The binder, a nanobody, covers a patch of the Host range and adsorption protein made up of one face of a helix, the strands beside it and several loops. Every structure and outcome here is a computational prediction, and none comes from an assay.

Target sequence: MDARFFLKEPGEPTEGIDRLMKAHWITNPAFHRYHTYEGWLSTVRELIESNYRAEGFLVGTSGQAFAATIWMPVLDLHYGEVAYPIAHVVDPFWQGNVEVLRSVSKLRRECVYHLGVDRYLDVKHISDREQRQRLRSING

Starting nanobody: QVQLVESGGGLVQPRGSLRLSCAASGFIDDYGAVSWYRQAPGKEREMVSTINLKRDRTNYSDSVKGRFTISRDNAKNTVYLHMNSLKPEDTAVYYCNAGGNYDDPWGQGTQVTVSS

Predicted structure:
Amino acid sequence: MDARFFLKEPGEPTEGIDRLMKAHWITNPAFHRYHTYEGWLSTVRELIESNYRAEGFLVGTSGQAFAATIWMPVLDLHYGEVAYPIAHVVDPFWQGNVEVLRSVSKLRRECVYHLGVDRYLDVKHISDREQRQRLRSING
Amino acid sequence: QVQLVESGGGLVQPRGSLRLSCAASGFIDDYGAVSWYRQAPGKEREMVSTINLKRDRTNYSDSVKGRFTISRDNAKNTVYLHMNSLKPEDTAVYYCNAGGNYDDPWGQGTQVTVSS
């Protein structure tokens, strides 16, 4: 298991995520309600590539990512400047693995630190019509 | 491929000060940040401080906040870690890293020892 980290400018491509995104698409049929796969993948790439961001990946021996955590700084009216998750995805095969989950959490902390902020939004999709955001500190 | 050389470590008394240097052989702007890490015997490597060169922002772990200052000298392509009010728990090998690359092997690092 190999961890990789990048700070990227808007317009710089994200690479090595296609296999992971396909697995994510397959296991999350809610995405199919509003998108085709190609349209969805294009939207994913636009959301990632149009922003200044920190990208963290876990890669296997193939060099393809099996986990990704991607964060951008945002200005929030209530919380000031925080990190917002563009993507936080673990391949379904690895979702029960404690070492993978610990490594992804470490990468998230690194992303937030390298963006120069000390807090992030933990976003959970509760239902088709509801999301919950919770402010968290990288130190607690 | 960026080569980073850490220097400035040594033996220091508690409450003392020390300045570490991270000199880059190439340009570090492609990743936009330089970070200091440390590793004490028997512990995992931990982030100490980072400077985001694109956003001109710094960050510090809670254990060093208020005591350590990260800075850069653009003319020398060098990042510094100014360490004040040193404590025995700051004893570790200190490493710098451009862009957060976790690949092994790490460089040799620079040893900081704070005597008790």

The target's helix presents Glu110, Tyr113 and His114, then runs into a loop at Gly116. Each mutant is made from, and compared with, the best design so far, called the parent.

In CDR2, binder Asn59 rests against target Tyr113 and hydrogen-bonds to the backbone of target Val117. What does N59V do?

Result: Predicted affinity increases, and the mutant becomes the parent. Valine gives up the hydrogen bond but lies along target Tyr113, Gly116, Val117 and Asp118, suggesting that nonpolar packing is worth more here.

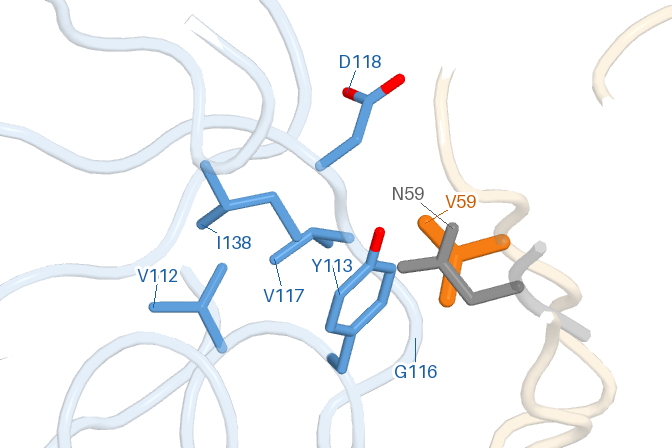
N59V beside target Tyr113 and Gly116 to Asp118, with the old side chain gray, the new one orange and target residues blue. The close-ups each come from a single predicted structure, whose polar contacts are dashed; the text goes by what most predictions agree on, which may be fewer bonds.

Binder Ser35, in CDR1, hydrogen-bonds to target His114. How does S35G fare?

Result: Predicted affinity decreases. Binder Ala33 now meets the histidine, but glycine makes no lasting contact, so the missing hydroxyl is a likely cost.

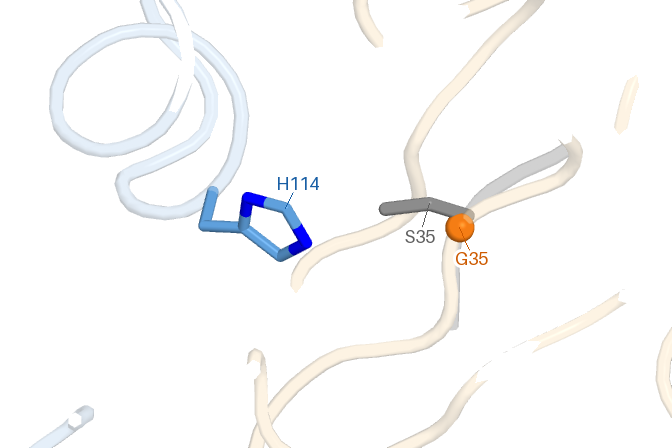
S35G near target His114.

Binder Arg57, in CDR2, forms a salt bridge with target Glu81 and leans on target Gly116. What follows from R57G?

Result: The edit is computed to be favorable and is kept. Glycine only grazes Gly116, binder Tyr37 moves its hydrogen bond from target Glu110 to Tyr113, and binder Ser35 loses its bond to target His114. Shedding bulk may let the nanobody settle differently, though the contacts do not clearly explain the gain.

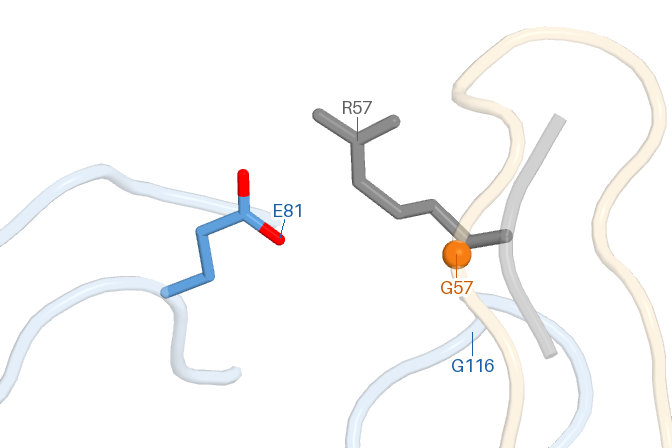
R57G near target Glu81 and Gly116.

In the same loop, binder Lys54 pairs with target Glu9 and lies against target Tyr52. What happens with K54M?

Result: The mutant is far less likely to bind, by the model. The nanobody docks differently, with methionine against target Ile126. The positive charge probably helps fix the parent's orientation.

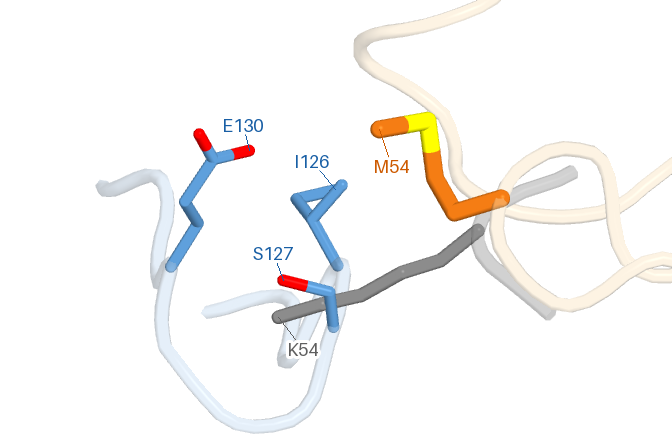
K54M near target Ile126, Ser127 and Glu130, with the parent overlaid on the mutant's pose.

Binder Gly100, in CDR3, brushes target Phe5 and His114. What is the effect of G100S?

Result: Predicted affinity decreases sharply. Serine just reaches target Phe5 and Phe6, while binder Ser35 and Tyr37 revert to their starting hydrogen bonds. Even a small side chain may disturb how the loop sits.

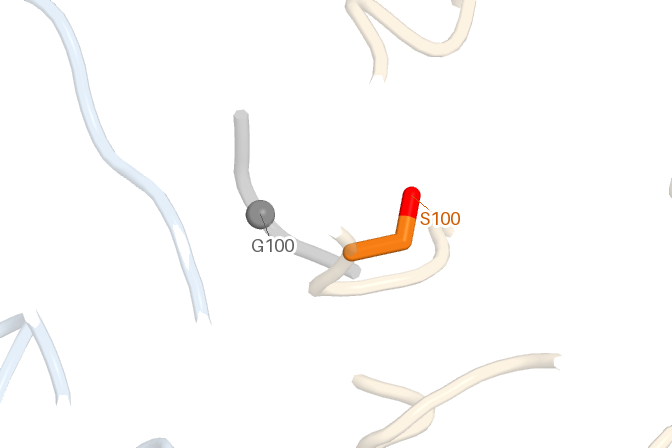
G100S, with the parent overlaid on the mutant's pose.

Next door, binder Gly99 lightly touches target Phe5, Leu7 and His114. How does G99S compare?

Result: It is computed to be unfavorable. Serine gains a hydrogen bond to His114, but binder Arg55 loses one to the backbone of target Leu115, and CDR3's contacts shift. Making room for serine seems to cost more than it returns.

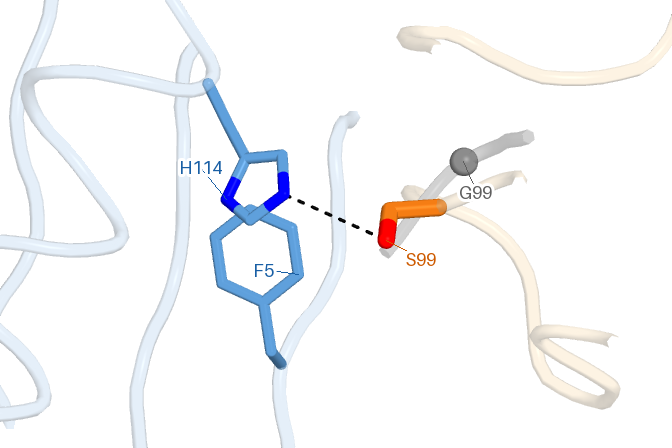
G99S near target Phe5 and His114.

Binder Ala33, in CDR1, skims target Leu7 and His114. What does A33Q bring?

Result: A large decrease in predicted affinity. The pose changes, and glutamine finds no steady partner, perhaps because it is too long for the space.

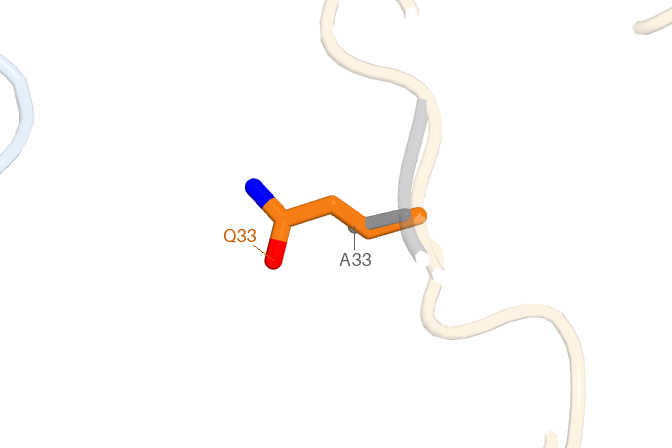
A33Q, with the parent superposed on the mutant's pose.

Binder Asn52, in CDR2, hydrogen-bonds to the target's Tyr52 and His114 backbone, and touches its Leu115. What comes of N52D?

Result: By the model, binding becomes much less likely. The nanobody sits differently, with aspartate making no lasting contact. Although similar in shape, aspartate is charged and cannot donate a side-chain hydrogen bond, which this site probably requires.

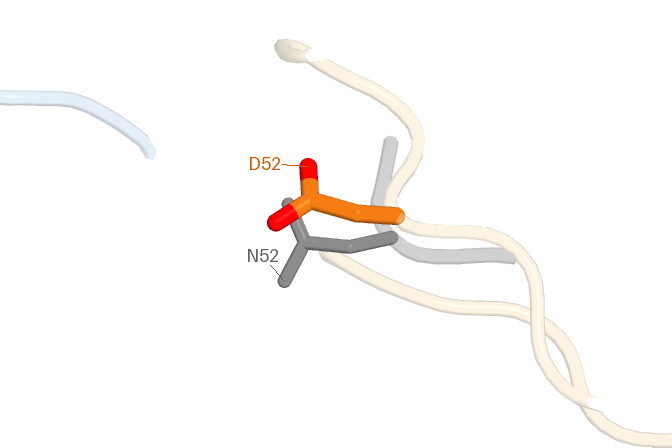
N52D, with the parent superposed on the mutant's pose.

Binder Ala33 and Gly57 touch the target only lightly, while binder Val59 covers target Tyr113, Gly116 and Val117. What does A33L+G57S+V59F do?

Result: The combination is computed to be strongly unfavorable. In the altered pose, none of the new residues holds a contact. All three add bulk, so crowding is plausible, but this mutant cannot single out one edit.

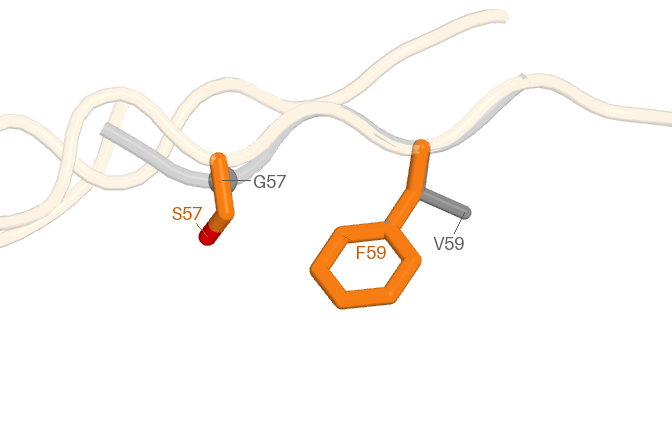
V59F and G57S, with the parent overlaid on the mutant's pose.

Binder Thr50, in CDR2, sits against target Tyr113. How does T50N fare?

Result: Predicted affinity decreases greatly, and the nanobody cannot be placed reliably. With no contacts to read, one guess is that the more polar asparagine suits the aromatic ring poorly.

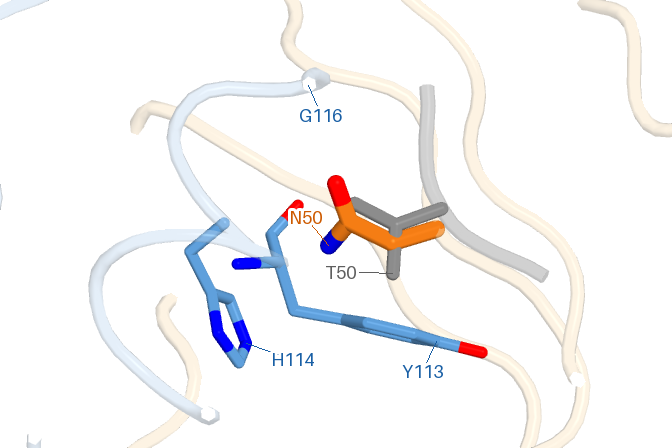
T50N near target Tyr113, His114 and Gly116.

Binder Gly57 just reaches target Gly116. What happens with G57I?

Result: The model finds this mutant far less likely to bind and gives no dependable pose. Isoleucine branches close to the backbone and may crowd a spot from which the original, flexible arginine could bend away.

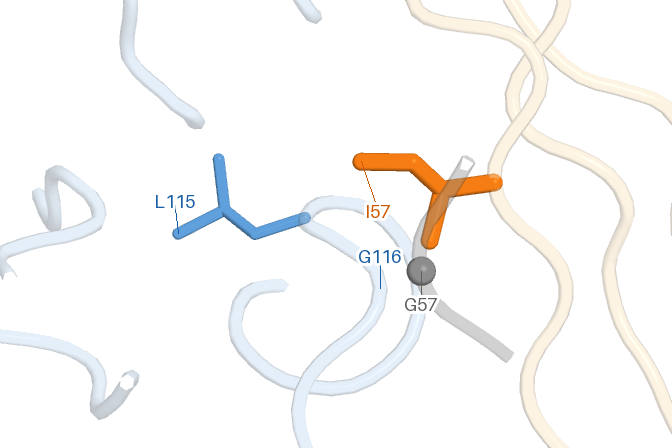
G57I near target Leu115 and Gly116.

Binder Gly100 lies at the edge of target Phe5 and His114. What about G100Y?

Result: The edit is computed to be highly unfavorable, and the docking is uncertain. Together with the serine mutant, this suggests that the position needs glycine's small size or backbone freedom.

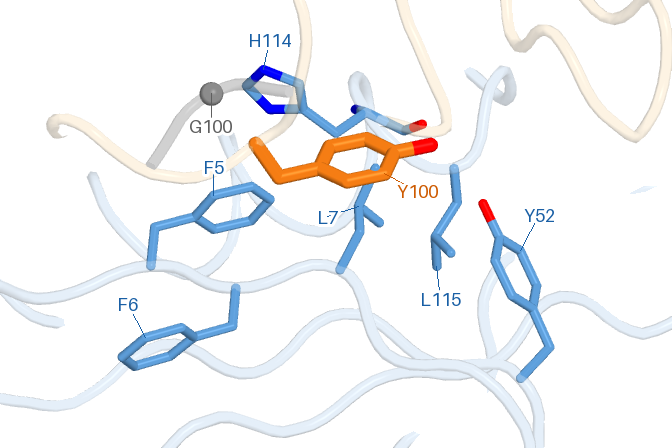
G100Y overlaid on the parent's pose, near target Phe5, Leu7, Tyr52 and His114.

Binder Ala33 makes glancing contact with target Leu7 and His114. What does A33L do alone?

Result: Predicted affinity decreases steeply, and no trustworthy pose emerges. Nonpolar leucine fares like polar glutamine, which points to size as the likely problem.

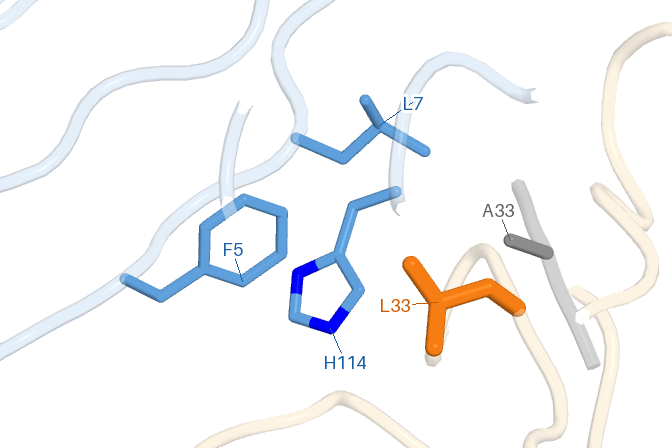
A33L near target Phe5, Leu7 and His114.

On the binder, Asp29 in CDR1 has no steady partner, Ala33 skims target Leu7 and His114, and Lys54 meets target Glu9 and Tyr52. What follows from D29S+A33S+K54R?

Result: Predicted affinity increases, and all three edits pass into the parent. Ser29 stays free of the target, Ser33 hydrogen-bonds to His114, and Arg54 keeps the salt bridge while resting on both Glu9 and Tyr52. Binder Tyr102 also gains a hydrogen bond to target Glu110. These additions plausibly help, but no edit can be credited alone.

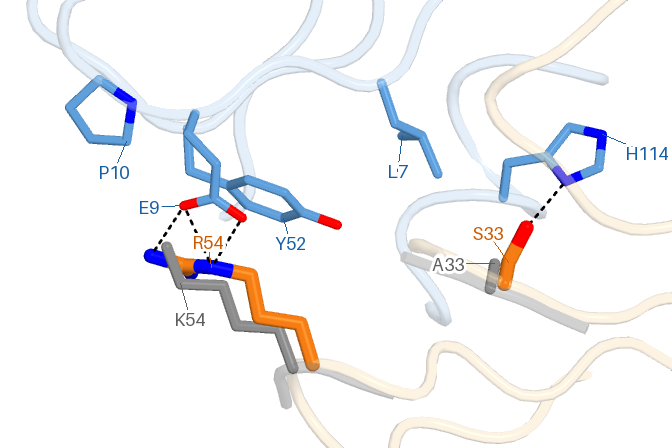
K54R and A33S near target Leu7, Glu9, Tyr52 and His114.

Binder Thr50 still leans on target Tyr113. What is the effect of T50A?

Result: Binding is much less likely, by the model. Alanine still touches Tyr113, which gains a hydrogen bond to the backbone of binder Trp36, while binder Tyr37 switches back to target Glu110. Since asparagine also fares poorly, threonine's particular shape may set the fit around this ring.

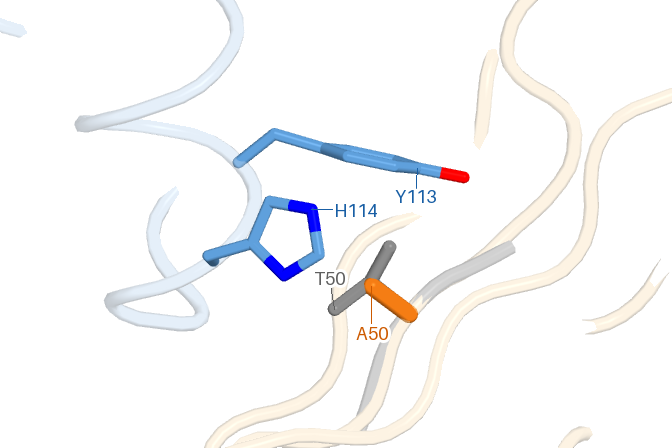
T50A near target Tyr113 and His114.

Binder Tyr102, in CDR3, lies across target Ala3, Arg4 and Phe5 and hydrogen-bonds to target Glu110. How does Y102L compare?

Result: Predicted affinity decreases. Leucine keeps none of these contacts, presumably because it lacks both the flat ring that covers the strand and the hydroxyl that reaches the helix.

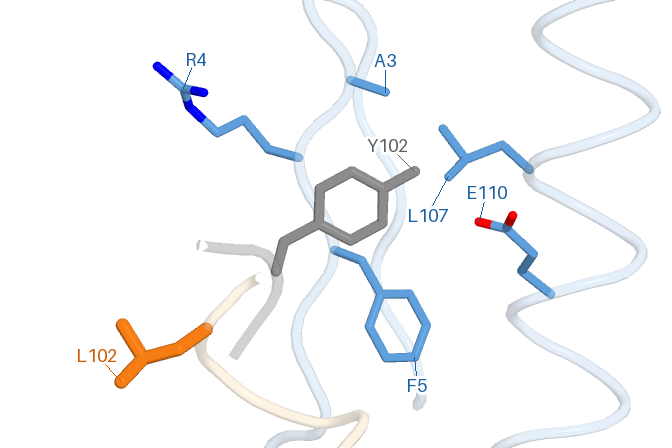
Y102L near target Ala3, Arg4, Phe5 and Glu110.

Binder Val59 rests on target Tyr113, Gly116 and Val117. What does restoring the starting residue, V59N, do in this parent?

Result: The reversal is computed to be strongly unfavorable. Asparagine regains its bond to the Val117 backbone but no longer covers Gly116, and binder Tyr37 trades target Tyr113 for His114. Again, valine's packing appears to outweigh a hydrogen bond.

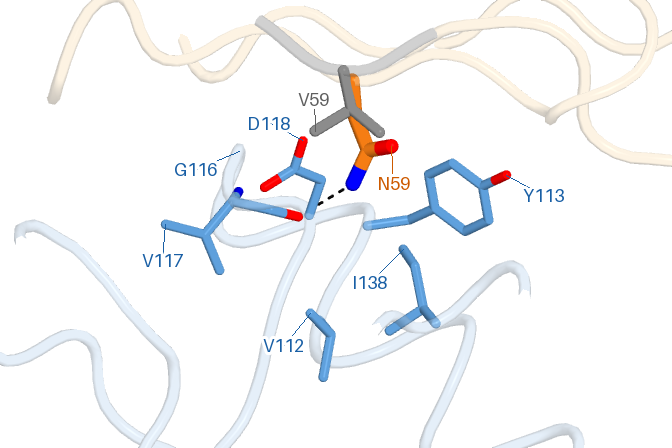
V59N beside target Tyr113 and Gly116 to Asp118.

The best design overall is D29S+A33S+K54R+R57G+N59V, with a confidently modelled interface and a predicted affinity far above that of the start.

Final nanobody: QVQLVESGGGLVQPRGSLRLSCAASGFISDYGSVSWYRQAPGKEREMVSTINLRRDGTVYSDSVKGRFTISRDNAKNTVYLHMNSLKPEDTAVYYCNAGGNYDDPWGQGTQVTVSS

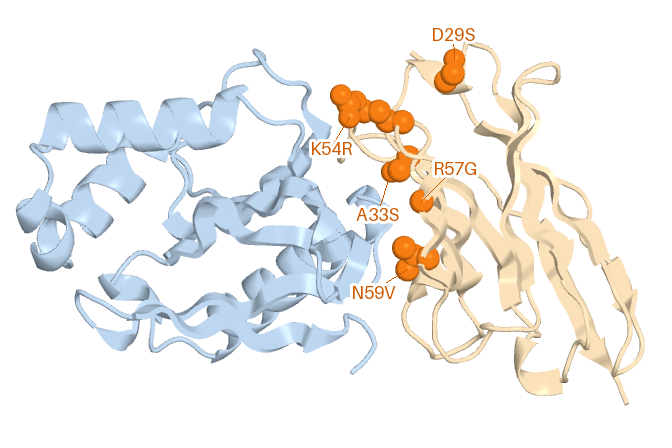
The final complex, with the target pale blue, the binder pale orange and side chains that differ from the start as orange spheres.

The predictions favor a binder that fits closely around target Tyr113 and His114. Binder Tyr37, Met47, Thr50 and a compact, nonpolar Val59 surround the tyrosine, while a small residue at binder position 33 and the amide of Asn52 meet the histidine. Positive side chains at binder positions 54 and 55 pair with target Glu9 and Glu81, and binder Tyr102 links the target's first strand to its helix.

They also favor glycine at binder positions 57, 99 and 100. The edits to avoid, by the model, are those that add bulk there or at 33, remove the charge at 54, put an acid at 52, or replace Thr50 or Tyr102. On this surface, an extra hydrogen bond appears to be a poor trade if it disturbs the fit.